# Replacements in an antibody Fv against a Dyella DNA primase

The target was DNA primase from an unclassified Dyella, possibly a single domain of it.

Target sequence: MTFRTINESTLPRNWRKRLPRPMDYYPSELRALRRTYPGGIEGHCPFCGDRHRALKVDLRGAERHWRCFACDQQGDIVDFHHRKAGLSFESAVLSLMEMR

Starting Fv, numbered sequentially along each chain: VH: DVQLQESGPSLVKPSQTLSLTCSVTGDSITRNVWSWIRKFPGNRLEYMGYVDYTGYTYYNPSLKSRISITRDTSKNQYYLDLNSVTTEDTATYYCANGDFVYWGQGTLVTVSA VL: DIVLTQSPATLSVTPGNSVSLSCRASQSVSRFLHWYQQKSHESPRLLIKYASTLASGIPSRFSGSGSGTDFTLSINSVETEDFGMYFCQQLMGPLKTFGGGTKLEIK

Folding the sequences together gives this model.
Amino acid sequence: MTFRTINESTLPRNWRKRLPRPMDYYPSELRALRRTYPGGIEGHCPFCGDRHRALKVDLRGAERHWRCFACDQQGDIVDFHHRKAGLSFESAVLSLMEMR
Amino acid sequence: DVQLQESGPSLVKPSQTLSLTCSVTGDSITRNVWSWIRKFPGNRLEYMGYVDYTGYTYYNPSLKSRISITRDTSKNQYYLDLNSVTTEDTATYYCANGDFVYWGQGTLVTVSA
Amino acid sequence: DIVLTQSPATLSVTPGNSVSLSCRASQSVSRFLHWYQQKSHESPRLLIKYASTLASGIPSRFSGSGSGTDFTLSINSVETEDFGMYFCQQLMGPLKTFGGGTKLEIK
């Protein structure tokens, strides 16, 4: 089961396709940002005390997956935003859609 | 329909730990974000922190050395512990969901010798 | 911390008149700003989400506008049940902050 089993009836249909691209989102959200080859970015994890760019984002995947290799937290762009902004899942989706 | 209710002591002595419970009905605390907020005398609101669906916590930096937010998913409750309280911690304490649509009634906690 | 400054601190109004309440942020919060009403001995009641979206169950005489740093809550034709405190809250990041409030009272 995904931990995002939420009431999607409050969200626009096809909302998943209306989220920002990773490069339109993560650069303003990550400290010490660096591009990686092929097709990734990394930075300091905002959820732990990491200072070694342990958070990695895969720019090539449809799920826009990230993982911190220091604290083992991971998810997609909605999980990241939900956690960083302290919003409900529904609110995080709506917030992200406005960033496009 | 989601309901939140705070419970705990109304009087706490200085240097002790303030401990509160938020009981949630109508939704599972294994989903979304669950917050604590307090309102001081004089109508100042302060966000204290949250616990999310994975158990991840965020704490207001001003409270980070003293605050702990935990949960018991089997009881559908989450908790606030604030250590080493002083009279400046006297406030009405609220629990709320992550969208701030649902709030508990609030509970006044007085810190007094 | 993002500071929210609400003005005026107190607003006296005769029922039936319209009012506007101001909230100014120390840095841009985009549209991530909520408005609340809090009456004596009650918990906060969400009025406006994300600067301009009316929350469920809130009368249409309430409206919100603004983005970035300057936000306004408007009440068309104030009713006697509208008296109380009004707070803005920014949700730009995990640390939420609140304005100091505007007290709406009968003139």

All structures and outcomes here were model predictions, and experiments might show different binding effects.

## Step 1: heavy G98K and D99Q, light Y50N and K96T

These replacements underperformed the starting template in silico. Three removed hydrogen-bonding side chains: heavy D99 in CDR-H3 had bonded to target S88 and S91, light Y50 to target S91, and light K96 to the backbone of target A85. The variant could not be placed reliably, so its contacts were unknown.

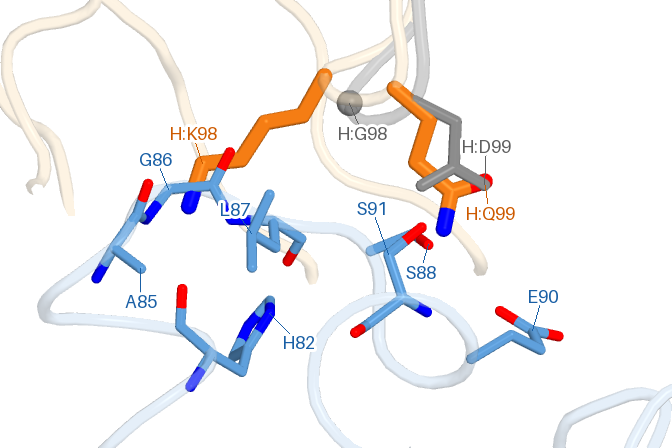
Heavy D99Q and G98K overlaid on the template's pose, with old side chains gray, new ones orange and target residues, including S88 and S91, blue. In every panel, a dashed line is a polar contact in that particular model; the text goes by what most predictions agree on, which may be fewer bonds.

## Step 2: heavy G98R, light R31K

This pair underperformed in silico. Heavy G98 had lightly touched the target's G86–S88 loop, and light R31 had grazed target E98. No dependable pose emerged. Both long, positive side chains tried at heavy 98 accompanied a loss, perhaps because there was little room beside the loop.

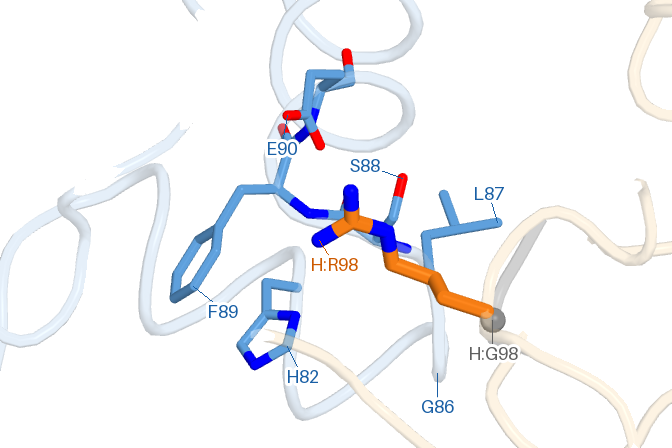
Heavy G98R overlaid on the template's pose beside target G86, L87 and S88.

## Step 3: heavy D52N, light F32L, P94S and K96R

The variant performed on a par with the template in silico and was not kept. Heavy N52 lost the salt bridge to target R83, light L32 kept target S95 but lost M99, and heavy N32 stopped packing against target S88. In CDR-L3, light S94 gained a hydrogen bond to the backbone of target K84, as did heavy Y50 from CDR-H2, while light R96 bonded to the backbones of target A85 and G86. Gains and losses plausibly cancelled.

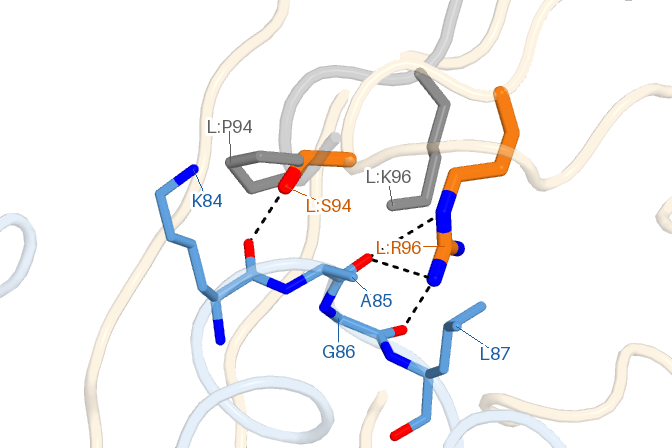
Light K96R and P94S beside target K84, A85 and G86.

## Step 4: heavy R31K and D52F, light F32L and L91F

Together these outperformed the template in silico, and all four were carried forward. In CDR-H2, heavy F52 traded the salt bridge for packing against target H82 and R83, both of which offer flat groups suited to an aromatic ring. In CDR-L3, light F91 rested against target L87, which leucine had only brushed. Heavy K31 met target F3, and light L32 again kept only target S95.

The pose shifted, giving heavy Y50 more backbone hydrogen bonds while heavy Y53 drew away from target H82. The new aromatic packing probably helped, although no replacement was isolated.

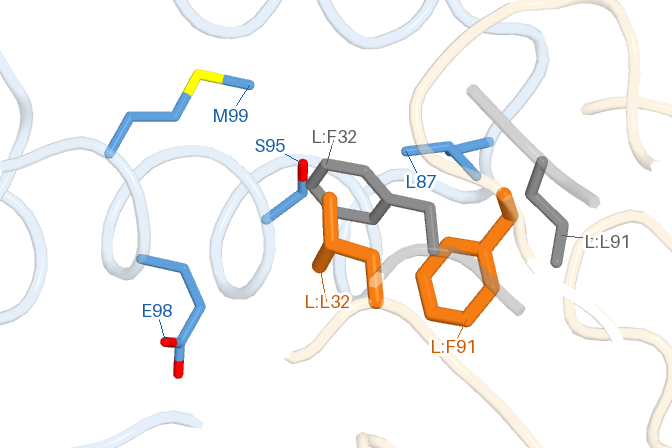
Light F32L and L91F with target L87, S95 and M99.

## Step 5: heavy S28G and Y56R

In silico, this pair underperformed the new template by a wide margin. Heavy S28 had no persistent target contact, whereas heavy Y56 in CDR-H2 had lain against target F47. Exchanging that ring for a charged side chain seemed the likelier cause, but there was no trustworthy pose to confirm it.

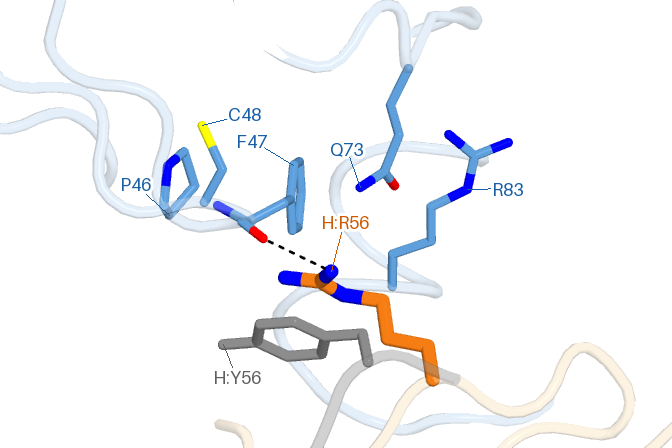
Heavy Y56R near target F47 and R83.

## Step 6: heavy K31R and D99N, light G93D and P94Y

These four greatly underperformed in silico, leaving the pose unresolved. Heavy K31 had packed against target F3, and heavy D99 had bonded to target S88 while lying near the like-charged target E90. Neutralizing it brought no evident rescue. Light G93 and P94 had skimmed target A85, where larger residues may have crowded CDR-L3.

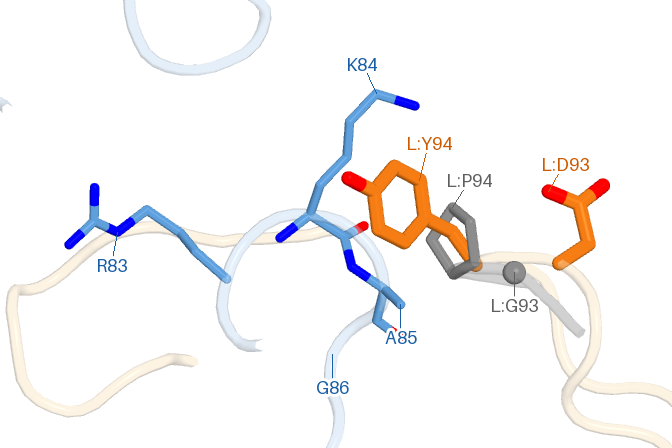
Light P94Y and G93D overlaid on the template's pose near target K84 and A85.

## Step 7: heavy K31L and D99F

The two hydrophobic replacements underperformed sharply in silico. Phenylalanine could not reproduce the side-chain hydrogen bond from heavy D99 to target S88, which may explain part of the loss. With the placement uncertain, it was unclear whether heavy L31 still reached target F3.

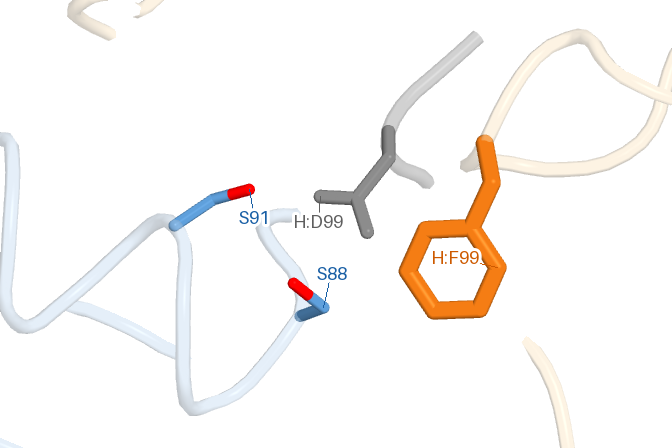
Heavy D99F beside target S88 and S91.

## Step 8: heavy K31Y and Y50V

This variant underperformed heavily in silico and had no reliable pose. Heavy Y50 had bonded to the backbones of target R83, K84 and G86 while covering A85 and G86. Valine lacks both the reach and the hydroxyl for that role, although disturbing heavy K31 beside target F3 may also have mattered.

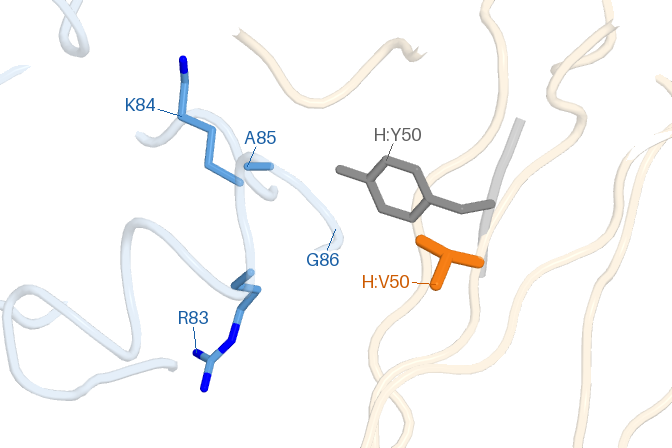
Heavy Y50V facing target R83 through G86.

## Step 9: heavy Y53F and D99E, light L32M and F91P

The combination underperformed in silico. In a shifted pose, heavy E99 still bonded to target S88 and also packed against it, and heavy F53 moved onto target H82. Light M32 and P91 preserved contact with target S95 and L87, respectively. These contacts did not explain the decline.

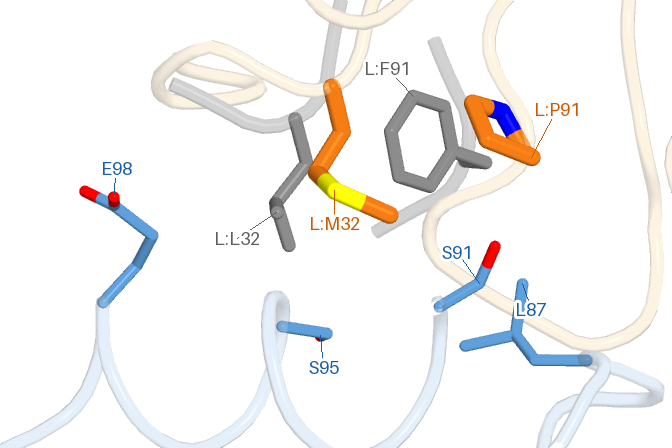
Light L32M and F91P with target L87 and S95.

## Step 10: heavy D99T, light L32S

Introducing these small hydroxyl residues gave a variant that underperformed severely in silico. Heavy D99 had bonded to target S88, and light L32 in CDR-L1 had leaned on S95 in the target's last helix. The new side chains may have been too short, though their positions could not be established.

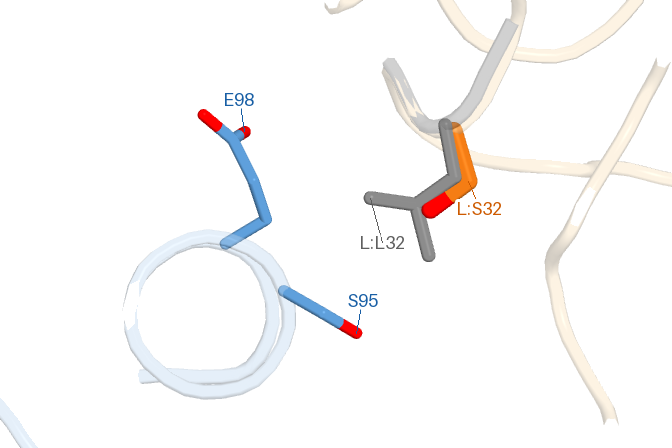
Light L32S overlaid on the template's pose near target S95 and E98.

## Step 11: heavy N32L and Y56R, light R31Q and L32N

This set far underperformed the template in silico and yielded no credible pose. Heavy N32 in CDR-H1 had bonded to the backbone of target F89, and light R31 had formed a salt bridge with target E98. Neither new side chain offered the same chemistry. The residues packing against target F47 and S95 changed too, so no single cause stood out.

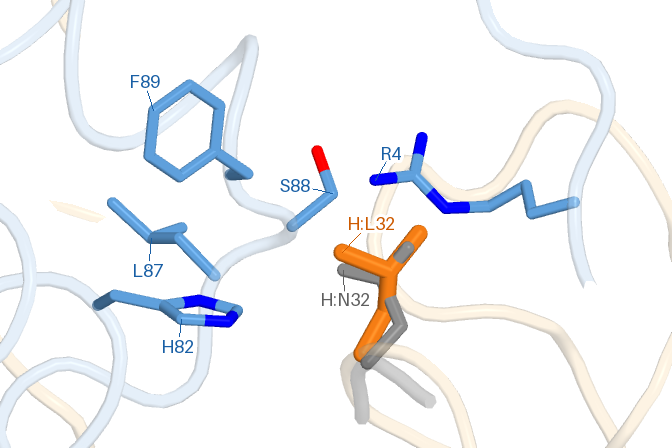
Heavy N32L overlaid on the template's pose near target S88 and F89.

## Step 12: heavy S28G, light M92K

This pair outperformed the template in silico and was adopted. Neither heavy 28 in CDR-H1 nor light 92 in CDR-L3 touched the target consistently, before or after, so direct contacts gave no explanation. The pose shifted, possibly through altered loop shape. The presence of heavy S28G here also pointed toward heavy Y56R as the problem in step 5.

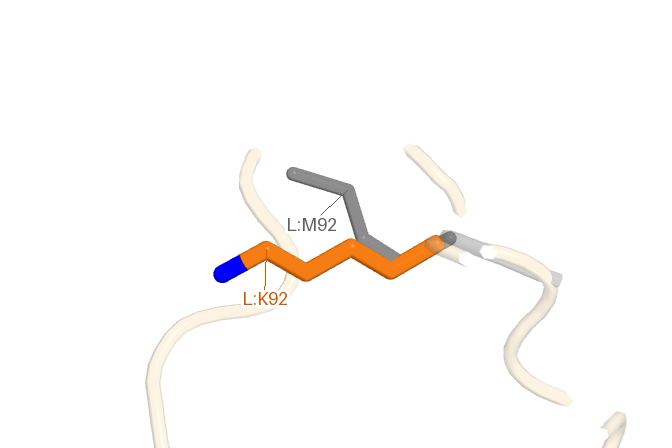
Light M92K, with no target residue near enough to draw.

## Step 13: heavy F100L, light P94S

In silico, the variant outperformed the step 12 design and became the template. Light P94 had only grazed target K84 and A85, whereas serine, which can donate hydrogen bonds as proline cannot, bonded to the K84 backbone. Heavy 100 in CDR-H3 still had no lasting contact, but the pose moved and neighbouring heavy D99 gained a bond to the backbone of target S88. Either replacement could have contributed.

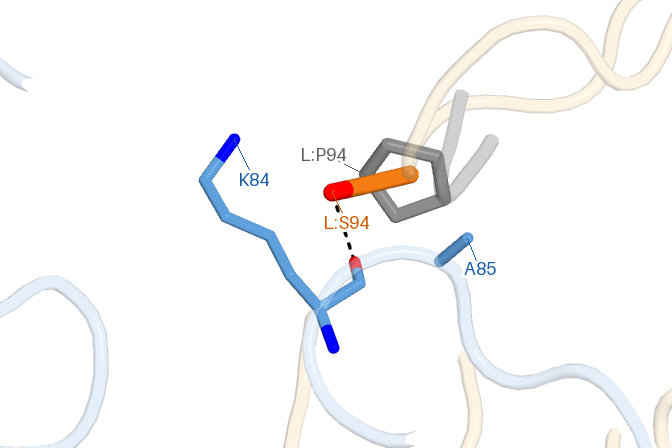
Light P94S beside target K84 and A85.

## Step 14: heavy Y50K, light L32H

These replacements underperformed the updated template by a large margin in silico, and the pose became uncertain. Heavy Y50 had combined backbone bonds to target R83 and K84 with packing over A85 and G86, a role that flexible lysine probably filled poorly. Histidine may also have upset the fit of light L32 against target S95 and E98.

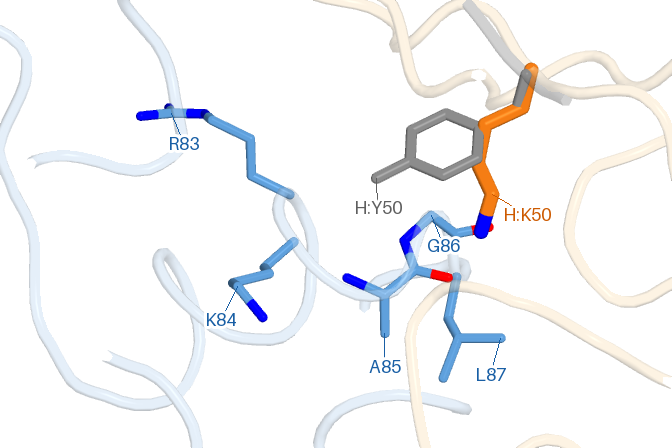
Heavy Y50K overlaid on the template's pose beside target R83 through L87.

## Step 15: heavy Y50H and Y56L, light S30Y and R31H

The four together underperformed in silico. Heavy H50 kept the ring packing and bonded to the backbones of target R83 and G86, while heavy L56 touched target F47, Q73 and R83. Light Y30 packed against target E98 and M99.

Despite these and other added contacts, light H31 offered target E98 hydrogen bonds in place of a salt bridge, and light S94 switched from target K84 to E29. Those losses may have outweighed the gains.

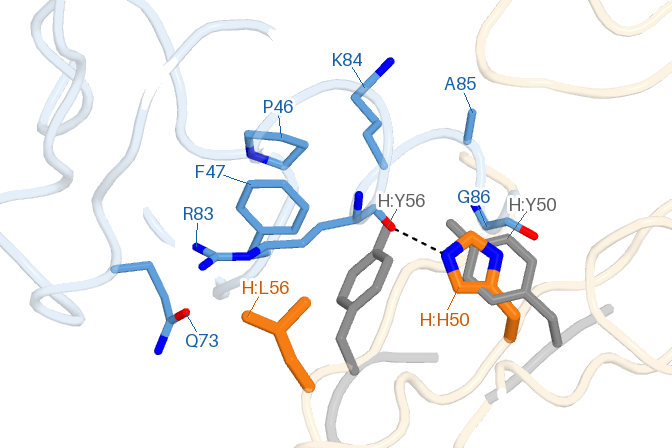
Heavy Y50H and Y56L with target F47, Q73 and R83 through G86.

## Step 16: heavy F52D, light F91L

With these two starting residues restored, the design greatly underperformed in silico. Heavy D52 gave up the packing against target H82 and R83 without recovering its original salt bridge, whereas light L91 still packed against target L87. This supported the value of the two phenylalanines as a pair, with the contacts pointing more toward heavy F52.

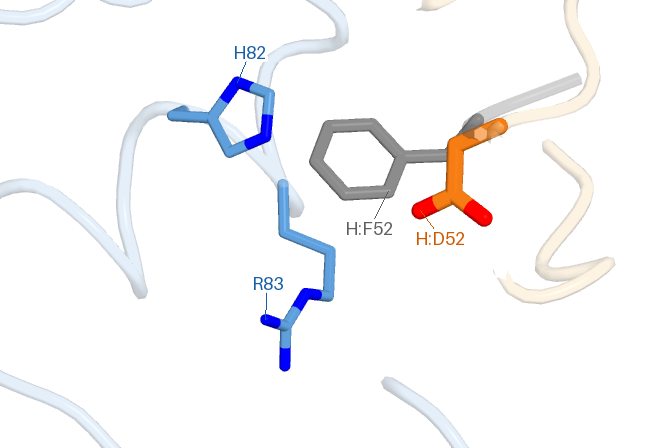
Heavy F52D beside target H82 and R83.

## Step 17: heavy D99H, light K96F

This pair underperformed badly in silico and could not be positioned with confidence. Heavy D99 had bonded to target S88 and S91, and light K96 to the backbone of target A85. Rings were probably poor substitutes for both polar anchors, and phenylalanine has no side-chain donor.

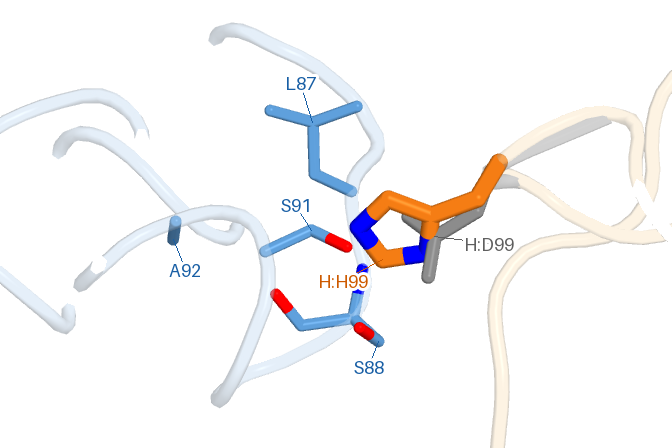
Heavy D99H overlaid on the template's pose near target S88 and S91.

## Step 18: heavy F52G, Y53H and D99W, light G93N

The variant strongly underperformed in silico, with no settled pose. Glycine removed the heavy F52 ring from target H82 and R83, while tryptophan put bulk where heavy D99 had bonded to two target serines. These seemed likelier causes than replacing heavy Y53 and light G93, whose contacts had been marginal.

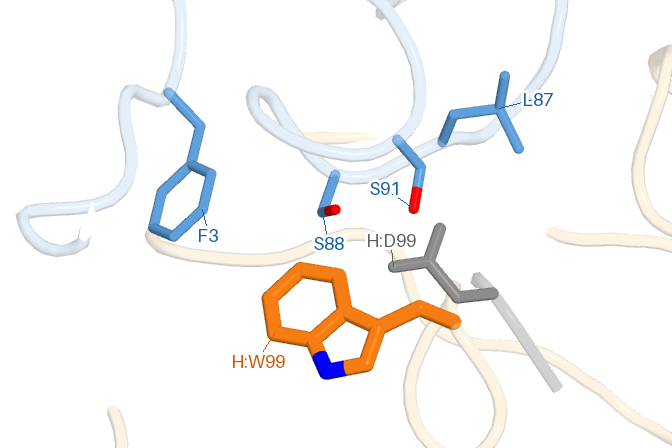
Heavy D99W near target F3, S88 and S91.

## The final design and what the predictions favored

The step 13 template was the best overall and far outperformed the start in silico, with a confidently predicted interface. It carried heavy S28G, R31K, D52F and F100L, and light F32L, L91F, M92K and P94S.

Final sequence: VH: DVQLQESGPSLVKPSQTLSLTCSVTGDGITKNVWSWIRKFPGNRLEYMGYVFYTGYTYYNPSLKSRISITRDTSKNQYYLDLNSVTTEDTATYYCANGDLVYWGQGTLVTVSA VL: DIVLTQSPATLSVTPGNSVSLSCRASQSVSRLLHWYQQKSHESPRLLIKYASTLASGIPSRFSGSGSGTDFTLSINSVETEDFGMYFCQQFKGSLKTFGGGTKLEIK

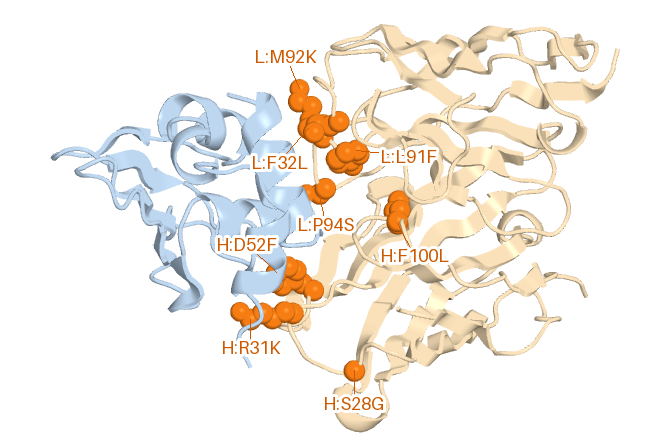
The whole final complex, with the target pale blue, the binder pale orange and side chains changed from the start as orange spheres.

The predictions favored hydrogen bonds to the target's R83–A85 backbone, supplied by tyrosine at heavy 50, serine at light 94 and lysine at light 96. They also favored aspartate at heavy 99, facing target S88 and S91. Every variant replacing it underperformed, always alongside other changes, and only the one with glutamate retained a reliable pose.

Around these polar anchors, the favored packing was largely aromatic: heavy F52 against target H82 and R83, heavy Y56 against target F47, and light F91 against target L87. Along the target's last helix, light Y50 met S91 and L94, light L32 covered S95, and the positive light R31 paired with E98.

Because replacements always came in groups, individual preferences remained inferences. On that basis, the predictions favored avoiding long positive side chains at heavy 98 and 56, loss of the ring at heavy 50 or 52, and neutral or bulky residues at heavy 99.